User: The target is an HD domain-containing protein from Acidobacteriota.

Target sequence: MLRAIASICYSEHTPAMNYDLNFEYLIARLRPQLDEPQIAKVQHAYEVAQTAHSGQTRDEGTPYIVHPVRVAVSLVDELGLYSPTLVCSALLHDVIEDSDVTREDIERMFDEEIAEVVWLLTKLEEVSLREYLGRIEAAAHTGAPIVKLCDRLDNMRSV

Starting binder: MSDKEIEKEIISSLFNDEGDPFGEKIAEEMAEEEEDEDKREVYFLAALAYRMKKDGKLKKFIKKR

In silico complex, binder last:
């Protein structure tokens, strides 16, 4: 898996591109499934997330943007879910928490469905465990529970 | 059970067609018995995801548009 990505990207050529290579992989996986406007939407979500997380790092020292991209890849590669709504929501899921971007900004830039998922995931961090469990279960008409599952799995994988 | 073993069980359970030992009921039971809050949350989310799959709610996310 990572070995295949490394083979495609050839590490000695592009050290500054290592984290963009994960996004290029995501796009390559989506392109057979999505039309050009949908691909452009995903690219826009990545650009917004990349800007929002600029200069932020995870505890292990990697750029923060690597996490949302891995969550989106997990939706596609492990769960077979190609929805642009889910993929964009995964890319954007920490943007409200970690930047000045608002729910209204996401609605304007994308749509209400994506904004609702991102907003819901953000609000879940502000409530008690009991309220969290009720809210995430009630959100099963959206993709929020699936995005959150992939988010938690990526956190466990990151040691 | 290690974190990587938990991950494999969850993914296998959600999308394996060969009879799923990890299904919604098992994930709920594991969530109820797990003392680690992070693992408990993962088991709860897994149970919910499995229910969404059984209810057909994930199919709309597989299709384009």

All structures and outcomes here are computed, not measured by experiment.

The first round makes the binder mutations E7A, D38E and K64G. Glu7 forms a salt bridge with target Arg157 but lies near target Glu78, Asp38 pairs with target Arg152, and Lys64 grazes target Gln33. Should I expect a boost in binding?

Reply: Yes, a boost is likely, and this variant becomes the incumbent. Ala7 packs against target Leu153 and Arg157, Gly64 makes a backbone hydrogen bond to target Gln38, and Glu38 has no lasting contact. Relieving the repulsion from target Glu78 may help, though no mutation is tested alone.

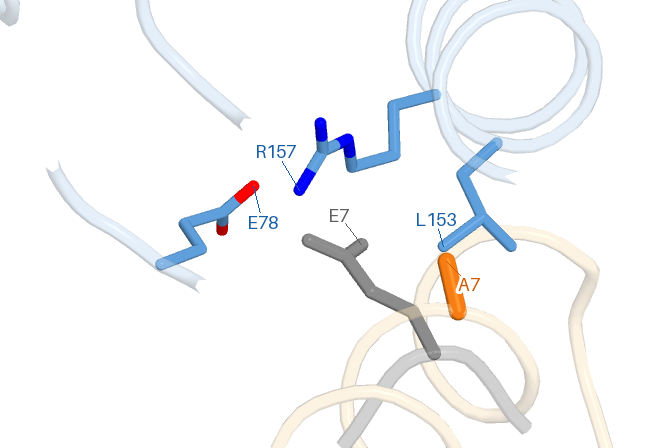
E7A beside target Glu78, Leu153 and Arg157, with the old side chain gray, the new one orange and target residues blue. The close-ups each come from a single predicted structure, whose polar contacts are dashed; the text counts only contacts that most of the models share.

User: Next come F15P, E41I and K60R. Phe15 touches target Glu78 and Leu79, Glu41 bonds to target Tyr132 and Arg152, and Lys60 to the backbone of target His141. True or false: this variant is predicted to outperform the incumbent.

Reply: False, the two would tie, so the incumbent stays. Pro15 still touches target Leu79, Ile41 moves onto target Leu129 and Leu133, and Arg60 adds a salt bridge to target Glu113. The new contacts may offset Glu41's lost polar bonds.

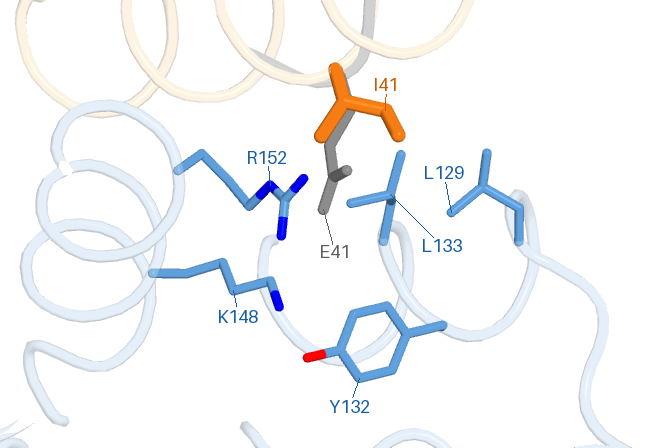
E41I with target Leu129, Tyr132, Leu133, Lys148 and Arg152.

User: Consider D3I, A49W and M52V. Asp3 rests on target Met156, Ala49 skims target Ile146 and Leu149, and Met52 packs against target Ala140, Pro145 and Ile146. Summarise the predicted consequence for binding.

Reply: Greatly reduced binding is predicted. Ile3 stays on target Met156 and Trp49 reaches target Ile146, but Val52 only brushes target Ala140. Valine is probably too short to cover this hydrophobic patch, and tryptophan may crowd it.

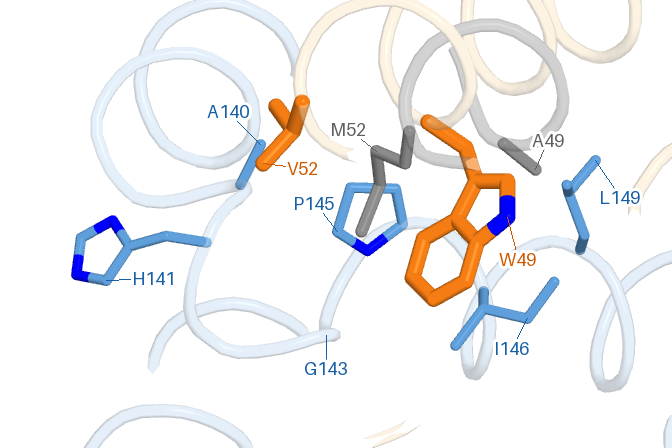
M52V and A49W with target Ala140, Pro145, Ile146 and Leu149.

User: Take V42D, F44D and A49F. Val42 contacts target Arg152 and Met156, Phe44 covers target Leu133, Ile136 and Glu137, and Ala49 sits lightly by target Ile146 and Leu149. How does this stack up against the incumbent on predicted binding?

Reply: Far behind it in the model, and the binder shifts position. Asp42 gains a salt bridge to target Arg152 and Phe49 packs against target Pro145, Ile146 and Leu149, but Asp44 hardly engages. Putting charges against largely nonpolar surface is a plausible cost.

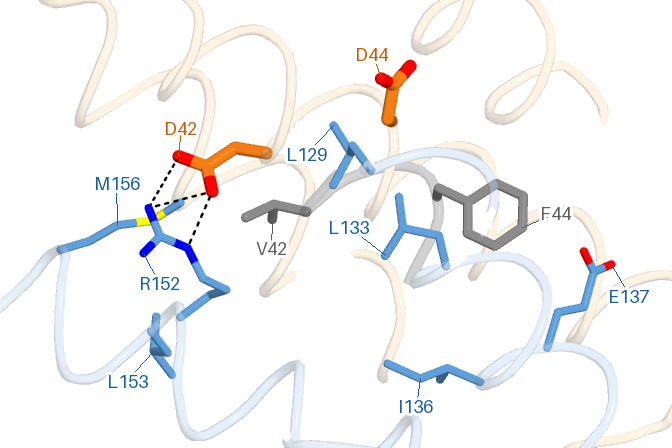
V42D and F44D with target Leu133, Ile136, Glu137, Arg152 and Met156.

User: Now F15Y, L58N, K60R and R65L. Phe15 lies on target Glu78 and Leu79, Leu58 on target Ile146, and Lys60 and Arg65 hydrogen-bond to target His141 and Ser83, respectively. Is predicted affinity enhanced?

Reply: No, it is predicted to be comparable, and the incumbent stays. Tyr15 bonds to the backbone of target Leu79 and Arg60 pairs with target Glu113, while Asn58 and Leu65 make little or no contact. The gains and losses may cancel.

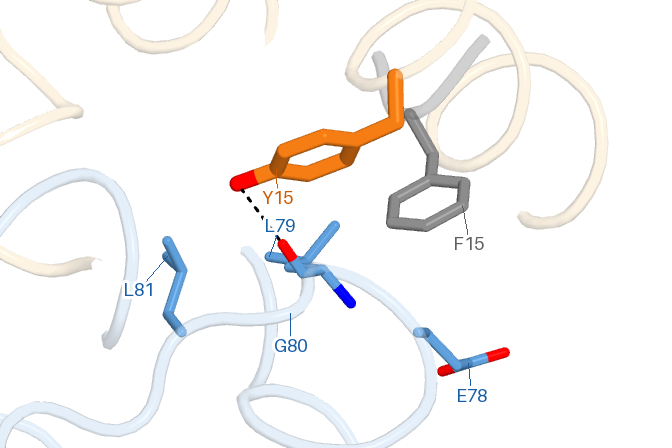
F15Y with target Glu78, Leu79, Gly80 and Leu81.

User: This round has K4M, A49L and G64Q. Lys4 leans on target Arg157, Ala49 grazes target Ile146 and Leu149, and Gly64's backbone bonds to target Gln38. Any predicted binding penalty?

Reply: Yes, a penalty is expected. Met4 keeps its contact, Gln64 loses its bond, and Leu49 packs against target Pro145, Ile146 and Leu149. Binder Ile6 and Ala7 lose contact with target Met156 and Arg157, so extra bulk at 49 may be levering the first helix away.

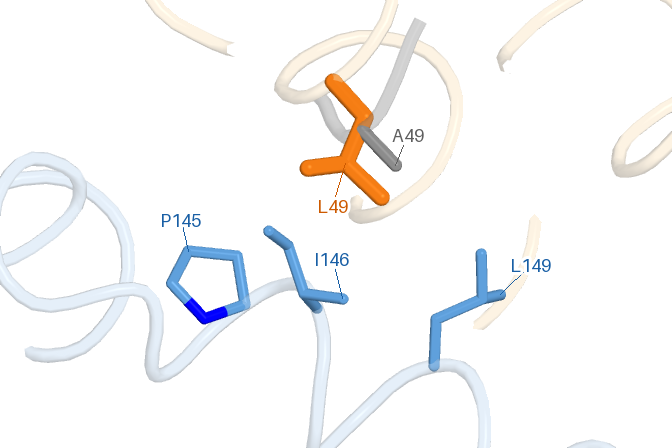
A49L with target Pro145, Ile146 and Leu149.

User: What about F15M, L48V and I62V? Phe15 touches target Glu78 and Leu79, Leu48 touches target Glu137 and Pro145, and Ile62 skims the target's Gly80 to Tyr82 loop. Should I expect stronger binding?

Reply: Yes, a boost is likely, making this the incumbent. Met15 retains target Leu79, and both valines keep their predecessors' contacts. Binder Glu41 and Leu45 gain target Leu133, so a smaller residue at 48 may let the third helix settle better.

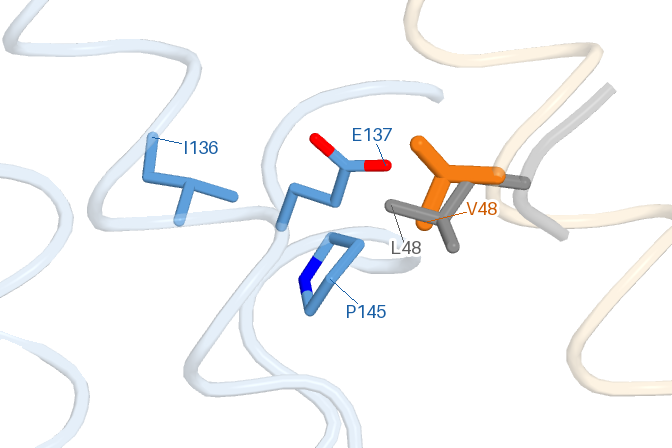
L48V with target Ile136, Glu137 and Pro145.

User: Next are L14M, L45I and R65K. Leu14 brushes target Leu79 and Leu149, Leu45 packs against target Leu133, Lys148 and Leu149, and Arg65 bonds to target Ser83 and Glu113. True or false: the variant is predicted to bind better.

Reply: False, it would underperform. Met14 packs on target Leu79, but Ile45 loses target Leu133 and Lys65 loses both bonds. Isoleucine branches closer to the backbone than leucine and may fit less well, though Lys65 could also be responsible.

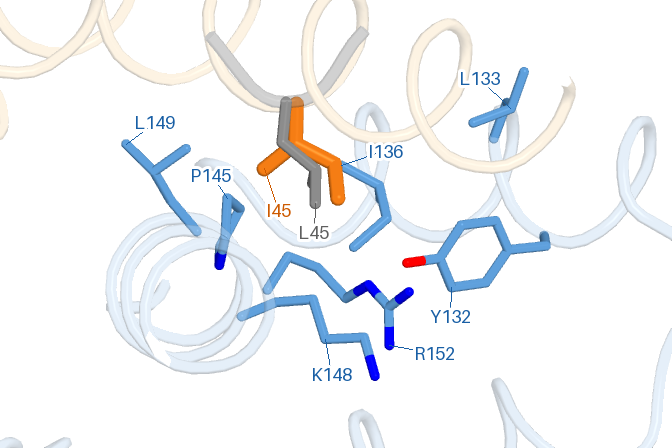
L45I with target Leu133, Ile136, Lys148 and Leu149.

User: Consider M15F, A49I and M52L. Met15 touches target Leu79, Ala49 skims target Ile146 and Leu149, and Met52 spans target Ala140, Pro145 and Ile146. What is the predicted consequence for binding?

Reply: Much weaker binding is predicted. Phe15 regains target Glu78 and Ile49 packs on target Ile146 and Leu149, while Leu52 loses target Pro145. A larger residue at 49 again accompanies a decline, suggesting little spare room, and leucine may lack methionine's reach.

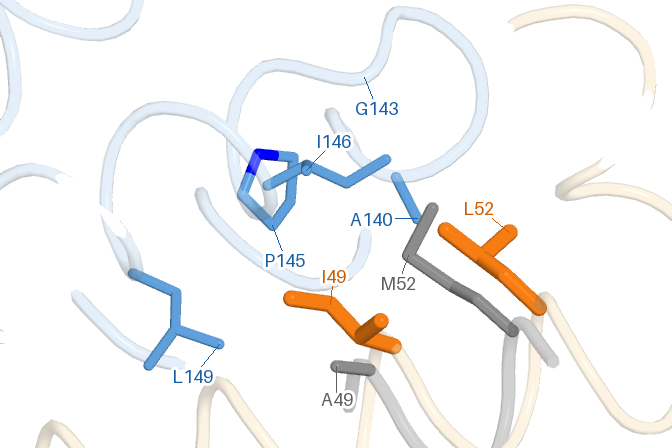
M52L and A49I with target Ala140, Pro145, Ile146 and Leu149.

User: Take M15Q, E28R, R40M and K57E. Met15 rests on target Leu79, Glu28 and Arg40 have no stable contacts, and Lys57 grazes target Ala140. How does predicted binding compare with the incumbent's?

Reply: It comes out ahead in the prediction, and all four mutations are carried forward. Gln15 bonds to the backbone of target Glu78, Arg28 pairs with target Glu137, and Met40 packs against target Leu129, Arg130 and Leu133. Glu57 stays marginal. Methionine plausibly suits those leucines better than an arginine facing the like charge of target Arg130.

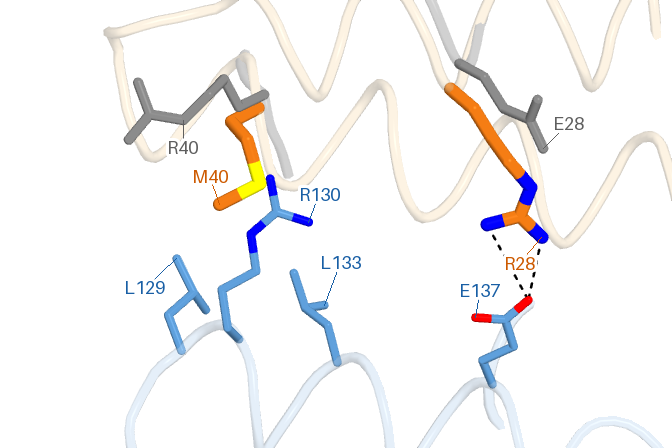
R40M and E28R with target Leu129, Arg130, Leu133 and Glu137.

User: Now I26E, E41Q and L58Y. Ile26 has no lasting target contact, Glu41 touches target Leu133 and Arg152, and Leu58 touches target Ile146. Does the model show enhanced affinity?

Reply: No, modelled affinity is comparable, so the incumbent stays. Glu26 remains unengaged, Gln41 adds target Leu129, and Tyr58 bonds to the backbone of target Leu79. Tyr58 also reaches target Leu81 as binder Phe61 loses it, perhaps an even trade.

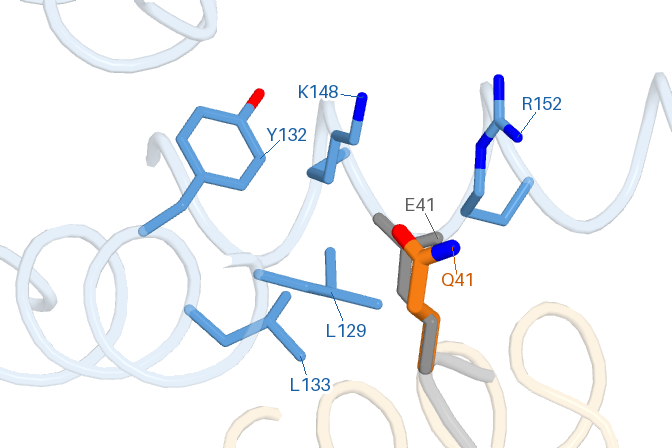
E41Q with target Leu129, Leu133 and Arg152.

User: This round has L14H, Q15M, E37D and F44L. Leu14 packs on target Leu79, Gln15 bonds to target Glu78, Glu37 touches target Leu129, and Phe44 covers target Leu133 and Glu137. Is a binding penalty predicted?

Reply: Yes, a large one is predicted. Met15 returns to target Leu79 and Asp37 keeps its contact, but His14 disengages and Leu44 retains only target Leu133. Lost nonpolar coverage at 14 and 44 is a likely cause.

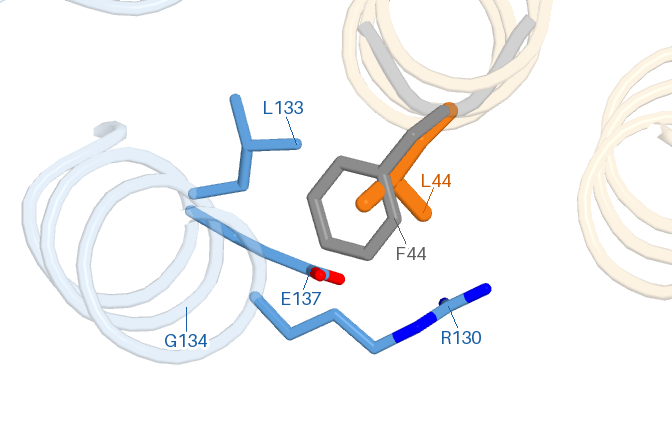
F44L with target Arg130, Leu133, Gly134 and Glu137.

User: What about D3K, E18V and E41Q? Asp3 touches target Met156, Glu18 is in a loop with no stable contact, and Glu41 lies on target Leu133 and Arg152. Should I expect a binding boost?

Reply: No, expect no change, and the incumbent remains. Lys3 keeps target Met156, Val18 stays unengaged, and Gln41 again adds target Leu129. Neither 3 nor 41 seems to need a negative charge.

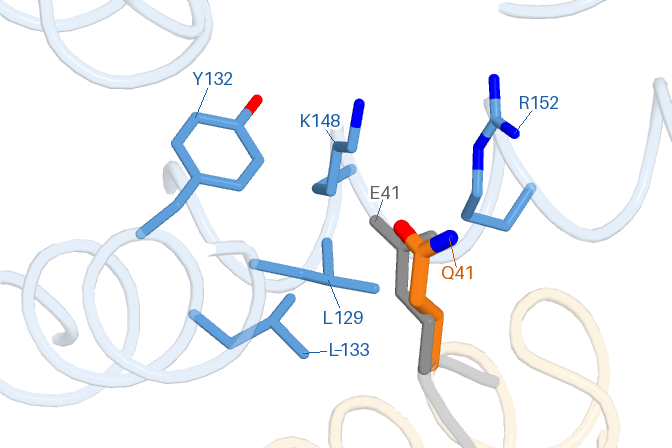
E41Q beside target Leu129, Tyr132, Leu133 and Arg152.

User: Next come K4R, R28Q, F44Y and L58A. Lys4 touches target Arg157, Arg28 pairs with target Glu137, Phe44 covers target Leu133 and Glu137, and Leu58 touches target Ile146. True or false: predicted binding beats the incumbent's.

Reply: False, the two would tie, and nothing is carried forward. Arg4 bonds to the backbone of target Arg157, Ala58 makes only faint contact, and Gln28 loses the salt bridge. Tyr44 keeps the ring's packing and hydrogen-bonds to target Glu137, which may compensate.

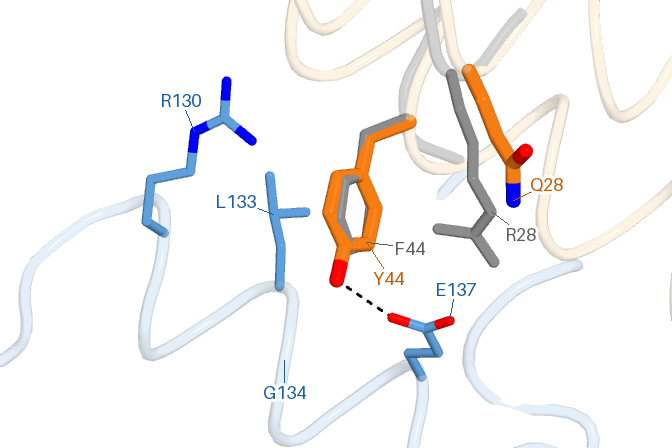
F44Y and R28Q with target Arg130, Leu133 and Glu137.

User: Consider D3F, M40D, F61I and R65T. Asp3 touches target Met156, and Met40 touches target Leu129, Arg130 and Leu133. Phe61 nestles among target Leu81, Ser83, Leu86, Thr142 and Gly143, with backbone bonds to target Tyr82 and Ser83. Arg65 also bonds to target Ser83. Summarise the predicted effect on binding.

Reply: Sharply reduced binding is predicted. Phe3 adds target Val159, but Asp40 disengages, Thr65 loses its bond, and Ile61 keeps only target Leu86, without the backbone bonds. The ring at 61 probably anchors the fourth helix, although losing Met40 may matter too.

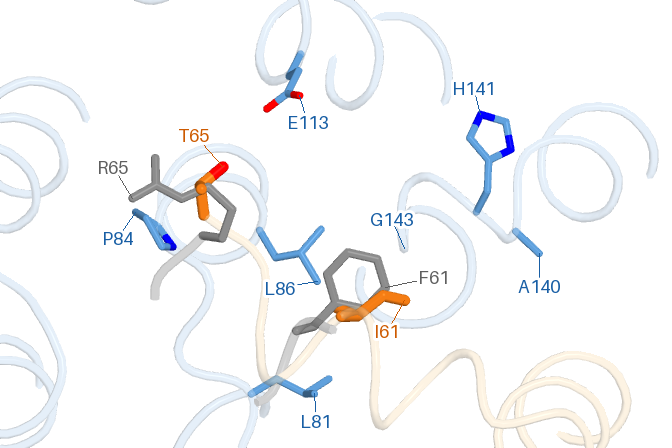
F61I and R65T with target Leu81, Pro84, Leu86 and Gly143.

User: Take D3F, Q15S, A31E and V62I. Asp3 rests on target Met156, Gln15 bonds to target Glu78, Ala31 grazes target Arg130, and Val62 skims target Gly80 to Tyr82. Where does this stand on predicted binding?

Reply: Far behind the incumbent, by prediction. Glu31 makes no stable contact, and the other three keep their partners. Binder Arg28 loses its salt bridge and Met40 loses target Leu129, but the contacts do not clearly explain so large a drop.

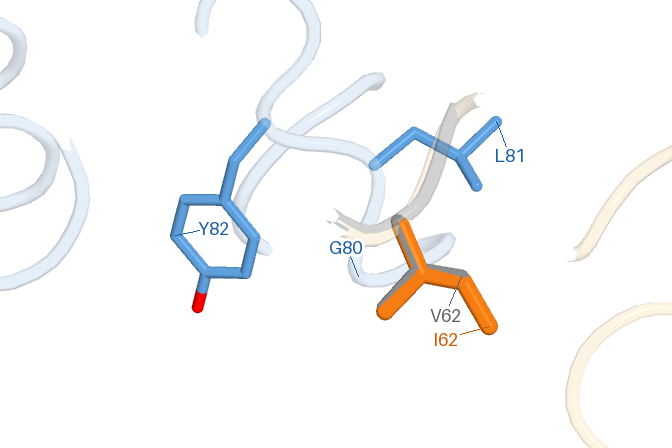
V62I with target Gly80, Leu81 and Tyr82.

User: Now D3V, K4E and V48W. Asp3 touches target Met156, Lys4 touches target Arg157, and Val48 touches target Glu137 and Pro145. Is computed affinity enhanced?

Reply: No, computed affinity is greatly diminished. Trp48 adds target Leu133 and Ile136, but Val3 and Glu4 largely let go, and binder Ile6, Ala7 and Ile10 lose contacts too. The bulky ring may tilt the binder, or the mutations at 3 and 4 may unsettle the first helix directly.

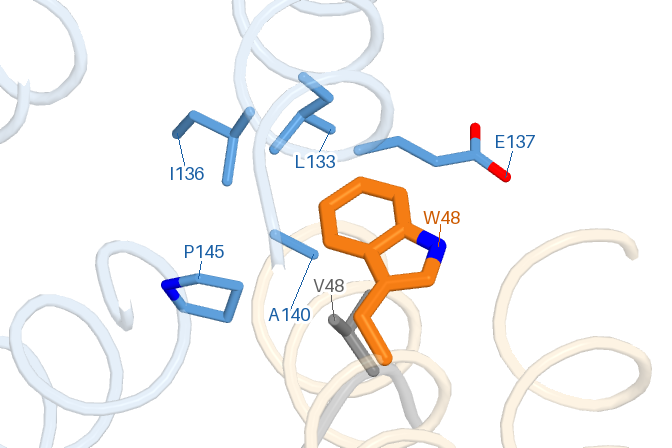
V48W with target Leu133, Ile136, Glu137 and Pro145.

User: This round has I10H, L45I, V62Q and G64F. Ile10 packs on target Leu149 and Leu153, and Leu45 on target Leu133, Lys148 and Leu149. Val62 and Gly64 lightly touch the target around Tyr82. Any predicted penalty?

Reply: Yes, a heavy binding penalty is expected. Gln62 gains target Leu81, Phe64 packs on target Leu34 and Tyr82 to Pro84, and Ile45 keeps its partners. His10 only grazes target Leu153, suggesting that a polar ring suits these leucines poorly.

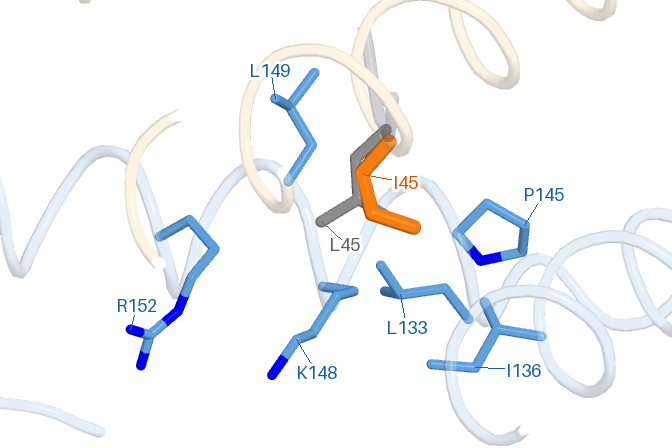
L45I beside target Leu133, Lys148, Leu149 and Arg152.

User: Which design is best overall, and what does this target want from a binder?

Reply: The best is the round ten design, predicted to bind far better than the start. It carries E7A, F15Q, E28R, D38E, R40M, L48V, K57E, I62V and K64G.

Its sequence is: MSDKEIAKEIISSLQNDEGDPFGEKIAREMAEEEEDEEKMEVYFLAAVAYRMKKDGELKKFVKGR

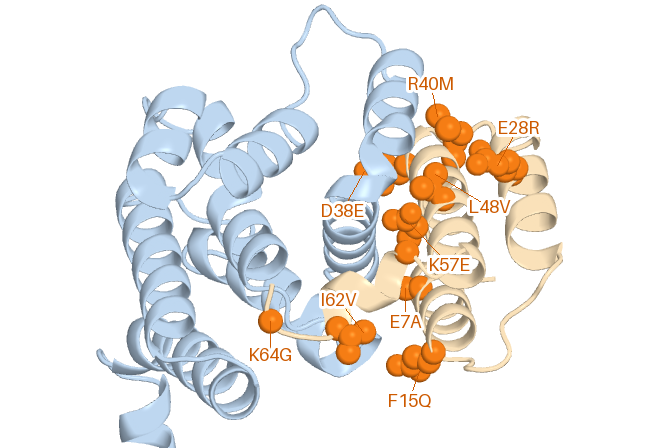
The final complex, with the target pale blue, the binder pale orange and side chains that differ from the start as orange spheres.

Mutations always come in groups, so each preference is an inference. The predictions favor a mainly hydrophobic interface. On the binder's first helix, Ile10, Ile11 and Leu14 cover target Leu149, Leu153 and Leu79, with a small, neutral residue at 7. On the third, they favor Met40 and an aromatic ring at 44 over target Leu133, leucine at 45 against target Leu149, and methionine at 52 across target Ala140, Pro145 and Ile146. On the fourth, they favor Phe61, with its backbone bonded to target Tyr82 and Ser83.

Positions 15, 41 and 58 appear tolerant, and the salt bridge from binder Arg28 to target Glu137 seems replaceable. The predictions disfavor hydrophobic residues at 3, polar ones at 10 and 14, aspartate at 40, 42 or 44, and isoleucine at 45. They also favor leaving 48 and 49 small: tryptophan at 48 and every enlargement of Ala49 add contacts, yet all appear in designs predicted to bind more weakly.